The surface that this minibinder covers on the chemotaxis protein CheY of Pseudomonas fluorescens consists of a β-strand, the loops at either end of it, and a neighboring helix. All structures and outcomes described here are computed, and none has been confirmed by experiment.

The target sequence is MSKKSTRILIADEQHFSRLRIERWFNQLGYYRVAPVQNLEELLSLVEYGSEPIDLLVINAALGHGKLNLLDFCLDNRQLARVMIYDGQRAHLPVITGCAQQMVHVSHAVLPELPLIQRLMALVDPLRPSVGTVISVR

The 68-residue binder starts as GPELVPLIITDRNGRVLAEAELEPEDSEPNSILEIRFLDDGTVRINAYPEDAPLDQPRTIIVPRLPPQ

Structure prediction before any mutation:
């Protein structure tokens, strides 16, 4: 039931990338997923949105030349968790460290299902009655 | 060693707040780095290489660098 209430933003300039990532979240049972195509749209939703965002998945490329704006997003208490991936190449991104909480980073050009599944196990763990993580085959 | 990968964490102005060196497997595309600023003035980095169990991260703790 927590999966149905989890609000996820996907920030990437590429429409194809946003759709692919949303599809993976949908396969995991997360359906409150909204696309954001640029940093300005993201900042507007974070600053003026009436609802908190549980997870932001953002391509580091959106911050290129605008890293100070992304730092503002990471400082915002309406963002519970952030996952940054490197959509240009597999280099460790420079992380603006004004974040108050936990930030997750991946060097993936595009996060695929296994990576997203592992991320959600870290930030939104399932609680079966036995209380253990179930391996997926 | 030469196989270590630098991680640099900055503030909004580009001032370096912390530096760490990662093992190559911690910088692979499907690895997850979990970064948290702690109240004791350190930065904790938990690295989860692609096939690593989520209850066994490689933990790196570095100081937050002073403002200069």
């Amino acid at each position: 039931m927590s999966k149905k209430s989890t609000r996820i933003l996907i920030a990437d300039e590429q429409h194809f990338s946003r759709l692919r990532i949303e599809r993976w979240f949908n396969q995991l049972g997360y359906y409150r997923v909204a696309p954001v195509q640029n940093l300005e749209e993201l900042l507007s939703l974070v600053e003026y949105g009436s609802e908190p965002i549980d997870l932001l998945v953002i391509n580091a490329a959106l911050g290129h030349g605008k890293l100070n704006l992304l730092d503002f997003c990471l400082d915002n208490r309406q963002l519970a968790r952030v996952m940054i991936y490197d959509g240009q190449r597999a280099h460790l991104p420079v992380i603006t460290g004004c974040a108050q909480q936990m930030v997750h980073v991946s060097h993936a050009v595009l996060p695929e299902l296994p990576l997203i599944q592992r991320l959600m196990a870290l930030v939104d763990p399932l609680r079966p009655s036995v209380g253990t993580v179930i391996s997926v085959r | 060693g030469p196989e270590l990968v630098p991680l640099i964490i900055t503030d909004r102005n580009g001032r370096v707040l912390a530096e760490a060196e990662l093992e190559p497997e911690d910088s692979e595309p499907n690895s997850i780095l979990e970064i948290r600023f702690l109240d004791d003035g350190t930065v904790r980095i938990n690295a989860y290489p692609e096939d690593a169990p989520l209850d066994q991260p490689r933990t790196i703790i570095v100081p937050r660098l002073p403002p200069q």

At the outset, the binder's third strand pairs with the target's, binder L33 and I35 making backbone hydrogen bonds to target V105 and V103. Binder I32 rests among target H104, L115, R118, L119 and L122, and the backbone of binder residues 48–50 and 52 bonds to target R118. Each candidate is compared with the template, the best design up to that point, and every change is to the binder.

The candidate L33W is predicted to be neutral, and the template stays. Leucine contributes only its backbone bond to target V105. Tryptophan keeps this bond and lays its ring against target L92, V105 and H107. Elsewhere, binder N30 gains a bond to target R118 while binder Y48 loses one, and binder P29 loses its packing with target A108, so gains and losses may cancel.

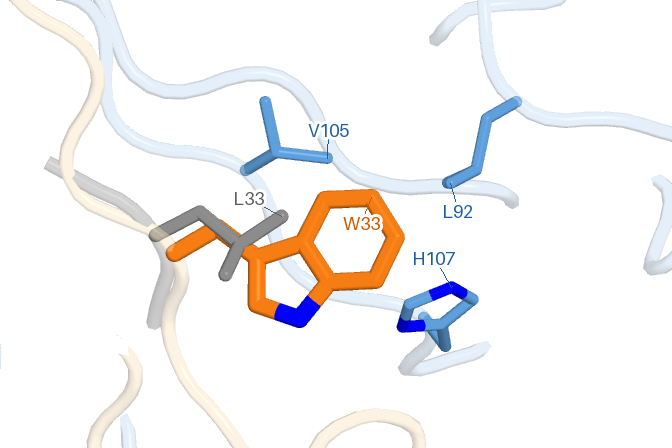
L33W beside target L92, V105 and H107, with the old side chain gray, the new one orange and target residues blue. Dashes in these pictures mark polar contacts in a single prediction; only those that persist from model to model count as bonds in the text.

E34D scores far below the template. In the third strand, the glutamate lies along target M102 and H104 and hydrogen-bonds to the histidine. With aspartate, the binder cannot be placed reliably. The charge is the same, so the missing methylene, and the reach it provides, is the likely cause.

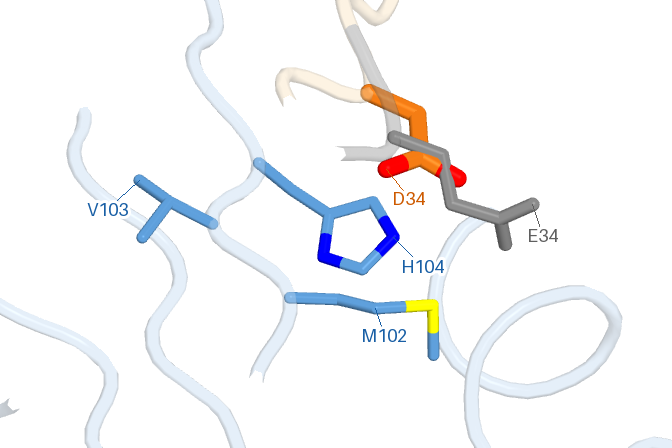
E34D with target M102, V103 and H104.

The pair P6Y+L54F is strongly disfavored by the calculation. Binder P6, in the first strand, has no lasting contact with CheY, whereas loop residue L54 leans on target R118 and L122. The candidate yields no dependable complex, and the two changes cannot be judged separately.

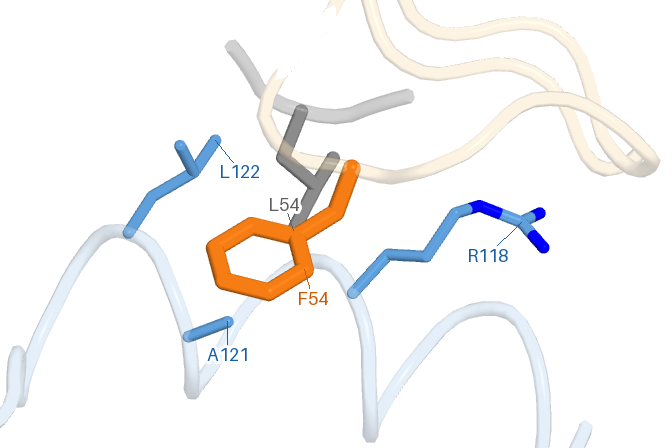
L54F with target R118, A121 and L122.

For P29L, the predicted effect is large and negative. This loop proline sits against target A108 and makes backbone bonds to target S106 and A108. Leucine leaves the binding mode uncertain, perhaps because the proline ring holds the loop in the shape those bonds require.

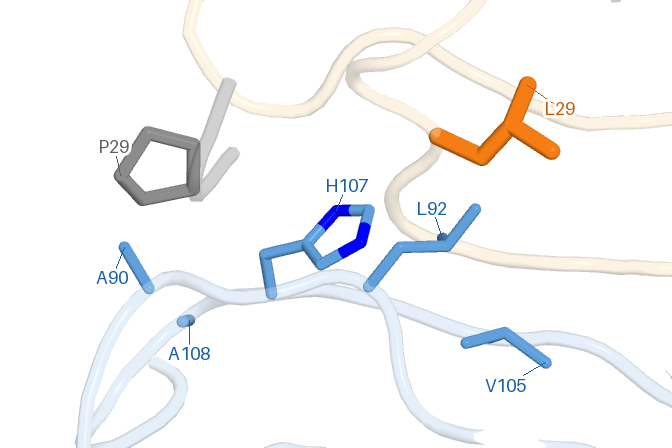
P29L, laid onto the earlier design's pose, with target A90, L92, V105, H107 and A108.

E50G is inferior by the score. Both glutamate and glycine bond to target R118 through the backbone, so the contacts do not explain the drop. A looser loop, or the loss of negative charge near the arginine, could be responsible.

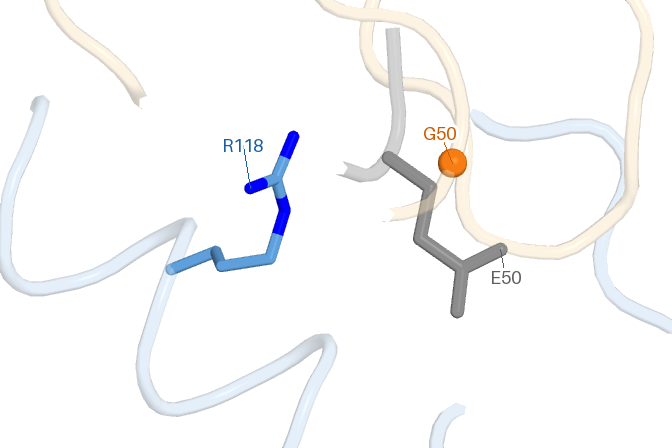
E50G with target R118.

L33F is predicted to be deleterious. The backbone bond to target V105 survives, the ring meets target V105 and H107, and binder I9 and S27 pick up contacts with target I95 and H107, respectively. As with tryptophan, added contact brings no advantage; why phenylalanine fares worse is unclear.

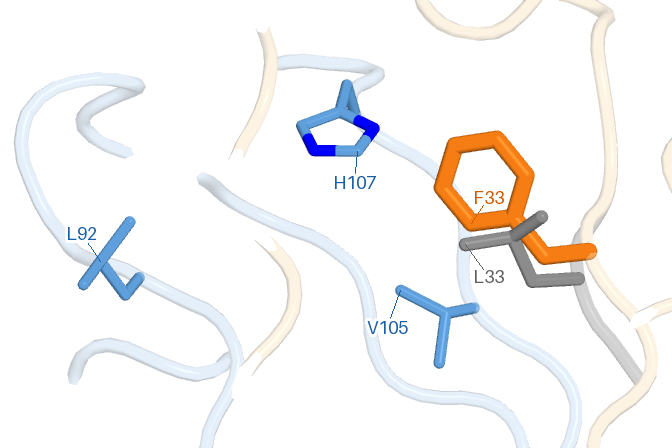
L33F with target L92, V105 and H107.

E28D scores above the template and replaces it. The loop glutamate only grazes target H107, and the aspartate has no persistent contact at all. Any benefit is presumably indirect, possibly through the conformation of the loop that carries binder P29.

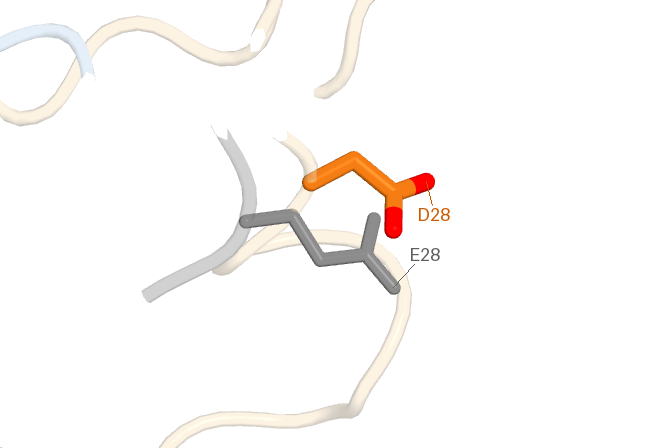
E28D, with no target residue close enough to be drawn.

R36E+R44K scores level with the template and is set aside. In the third strand, glutamate rests on target M102 just as arginine does, despite the reversed charge. In the fourth, lysine gives up a faint contact with the same methionine, while binder D39 gains a hydrogen bond to target Q100. Charge at position 36 seems to matter little.

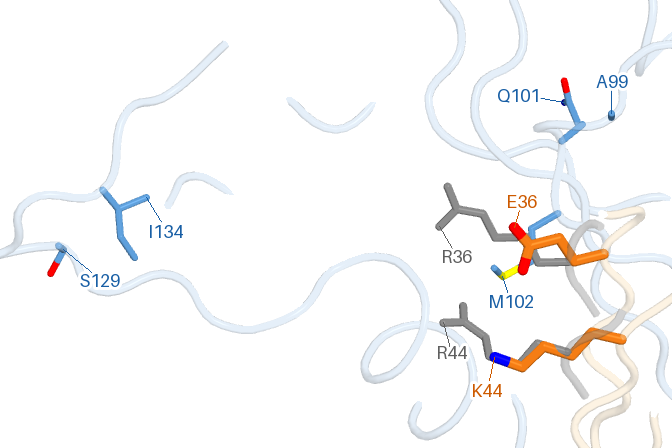
R36E+R44K with target A99, Q101, M102, S129 and I134.

The calculation heavily disfavors L54Y. In the current template, the leucine fits against A121 and L122 of the target helix; with tyrosine, no credible arrangement emerges. Both candidates with an aromatic ring here fare badly, which suggests a site suited to a smaller, aliphatic group.

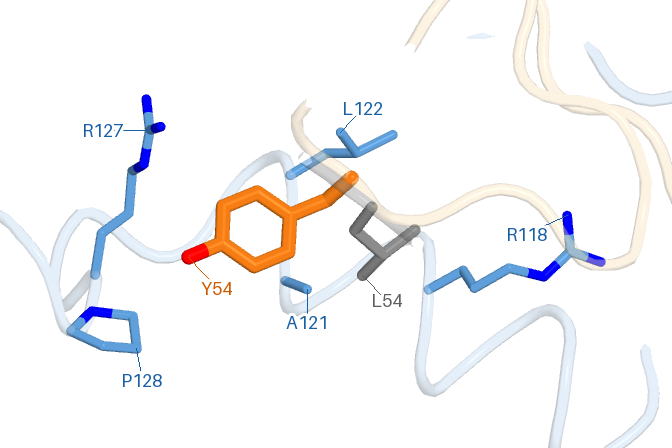
L54Y with target R118, A121, L122, R127 and P128.

L33R is far inferior by the score. The leucine's backbone pairs with target V105, but the arginine candidate has no well-defined position on CheY. A charged group may be harder to accommodate beside this largely nonpolar patch than either of the uncharged rings.

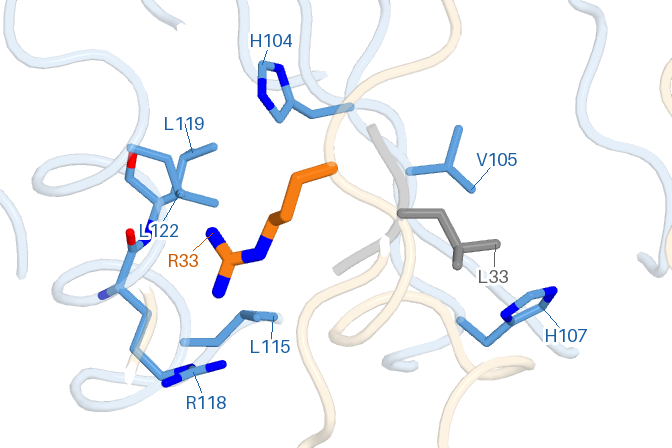
L33R, laid onto the earlier design's pose, with target H104, V105, H107, L115, R118, L119 and L122.

The predicted effect of R36N is negligible, and the template is retained. Arginine lies on target M102, whereas the shorter asparagine only brushes target Q101 and M102. This side-chain contact appears dispensable.

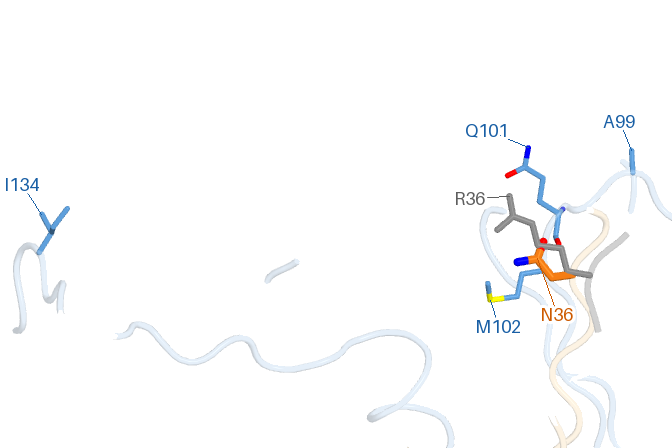
R36N with target A99, Q101, M102 and I134.

F37Y is favored by the calculation and is carried forward. The phenylalanine, in the third strand, touches target V94. Tyrosine keeps that contact, reaches target T96 and adds a backbone-to-backbone bond with target Q101. A hydroxyl may suit this partly polar loop, seating the ring so that the strand pairing can extend.

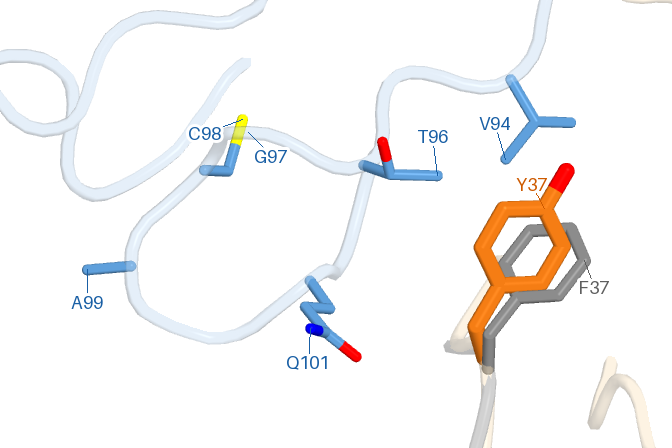
F37Y with target V94, T96, G97, C98, A99 and Q101.

N30F+P49A is predicted to be highly deleterious. Binder N30 only skims target L115, while the backbone of binder P49 bonds to target R118. With both loop residues replaced, the model finds no trustworthy complex. The added bulk, the lost proline rigidity or both could be at fault.

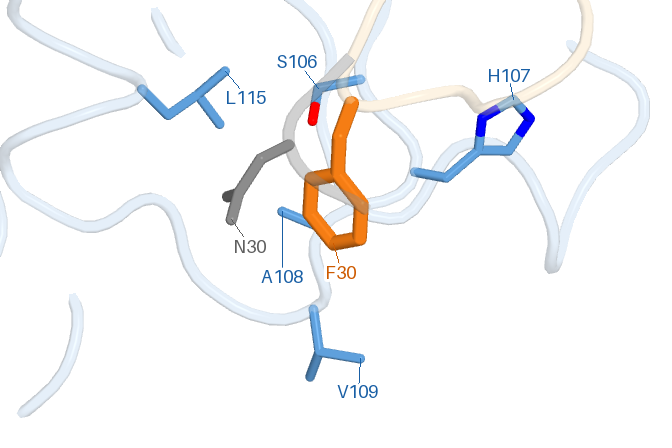
N30F, laid onto the earlier design's pose, with target S106, H107, A108, V109 and L115.

T10R+R12Q is superior by the score and becomes the template. In the first strand, threonine's backbone bond to target V94 gives way to an arginine lying against target H91. In the following loop, R12 had touched target N68 and formed a salt bridge with target D71; glutamine instead settles on target L67 and N68. The binder shifts, and its Y37 now meets target I95. The gain may come from this reseating, and neither change can be credited alone.

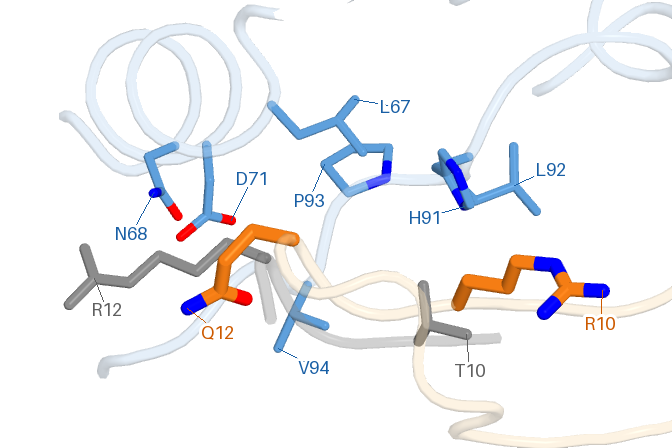
T10R+R12Q with target L67, N68, D71, H91, L92, P93 and V94.

With Q12R+S27L, the predicted effect is negative. Arginine leaves target L67 and N68 to lie against target D71 and form a salt bridge with target D75. Leucine replaces the loop serine's backbone bond to target H107 with a side-chain contact. The binder moves again: its I35 and Y37 reach target V94 and T96, but Y37 loses target I95 and the bond to target Q101. The salt bridge apparently does not make up for these losses, though the two changes remain confounded.

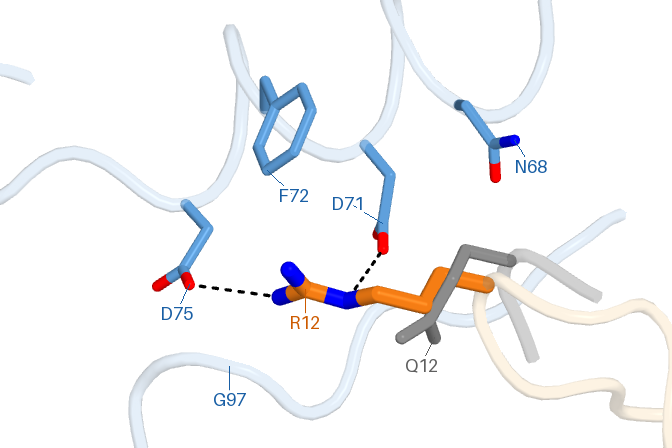
Q12R, with the old binder laid onto the new pose, beside target N68, D71, F72, D75 and G97.

D51G is predicted to make no real difference and is not kept. The loop aspartate has no regular partner on CheY, and glycine comes only fleetingly near target R118. Binder E50 loses its backbone bond to that arginine at no evident cost.

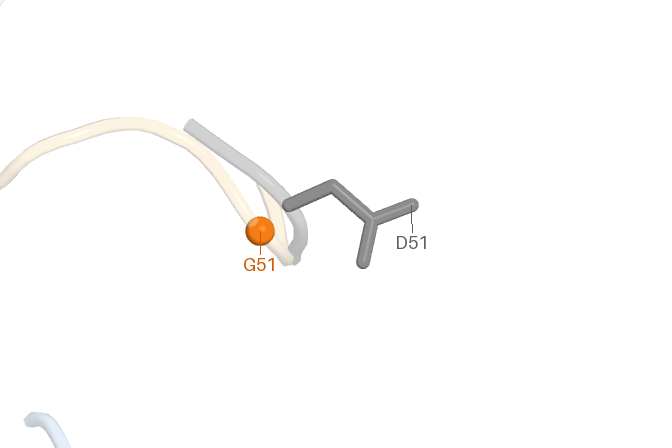
D51G, with no target residue close enough to be drawn.

I35F+E50K scores far below the template. Phenylalanine preserves the strand bond to target V103 and adds contact with target L92 and V105, while lysine preserves the backbone bond to target R118. Binder S27 and L54 gain packing with target H107 and R118, respectively, but binder Y37 loses its bond to target Q101. The ring may disturb the strand pairing, or the lysine may be repelled by the arginine; the contacts cannot distinguish these explanations.

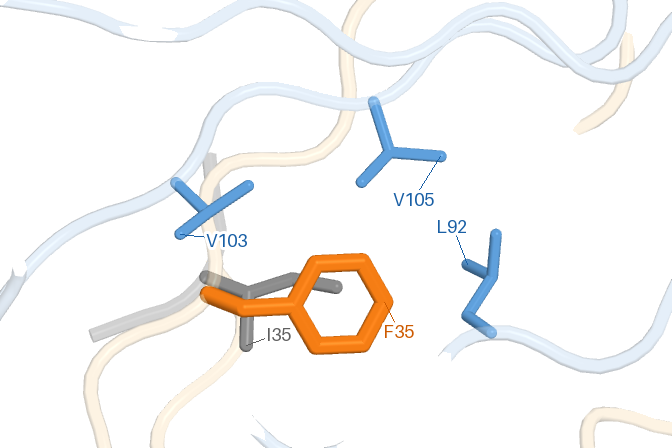
I35F with target L92, V103 and V105.

The best design overall is T10R+R12Q+E28D+F37Y, which scores far above the starting binder and has a confidently predicted interface.

Its sequence is GPELVPLIIRDQNGRVLAEAELEPEDSDPNSILEIRYLDDGTVRINAYPEDAPLDQPRTIIVPRLPPQ

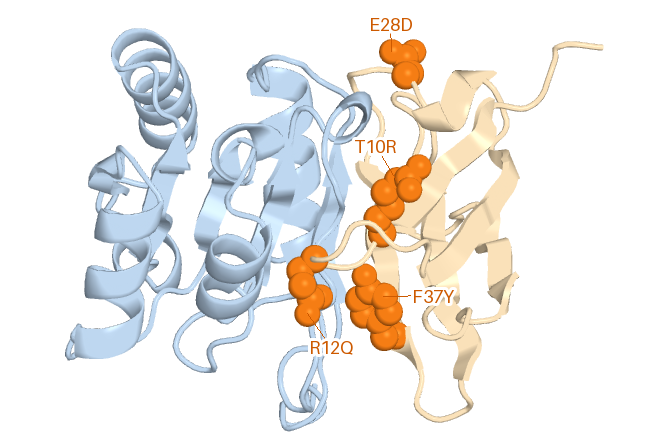
The final complex, with the target pale blue, the binder pale orange and the side chains that differ from the start as orange spheres.

On this surface, the predictions favor a binder strand whose residues 33, 35 and 37 pair with target V105, V103 and Q101. Along it, they favor a glutamate at 34, long enough to reach target H104, and a tyrosine at 37 against the target loop around I95, while position 36 tolerates varied polar residues. Aliphatic side chains at 32 and 54 cover the target helix near L122, although I32 itself is never varied. The binder's loops do best with proline at 29, aspartate at 28 and glutamate at 50, the backbone of 49 and 50 holding target R118. Arginine at 10 and glutamine at 12 are favored as a pair.

The predictions argue against shortening E34, replacing P29, or placing arginine or phenylalanine at 33, glycine at 50 or an aromatic ring at 54. They also disfavor N30F+P49A, Q12R+S27L and I35F+E50K as combinations. Extra packing or a salt bridge does not by itself improve the predicted interface; the favored design is one that preserves and extends the backbone pairing.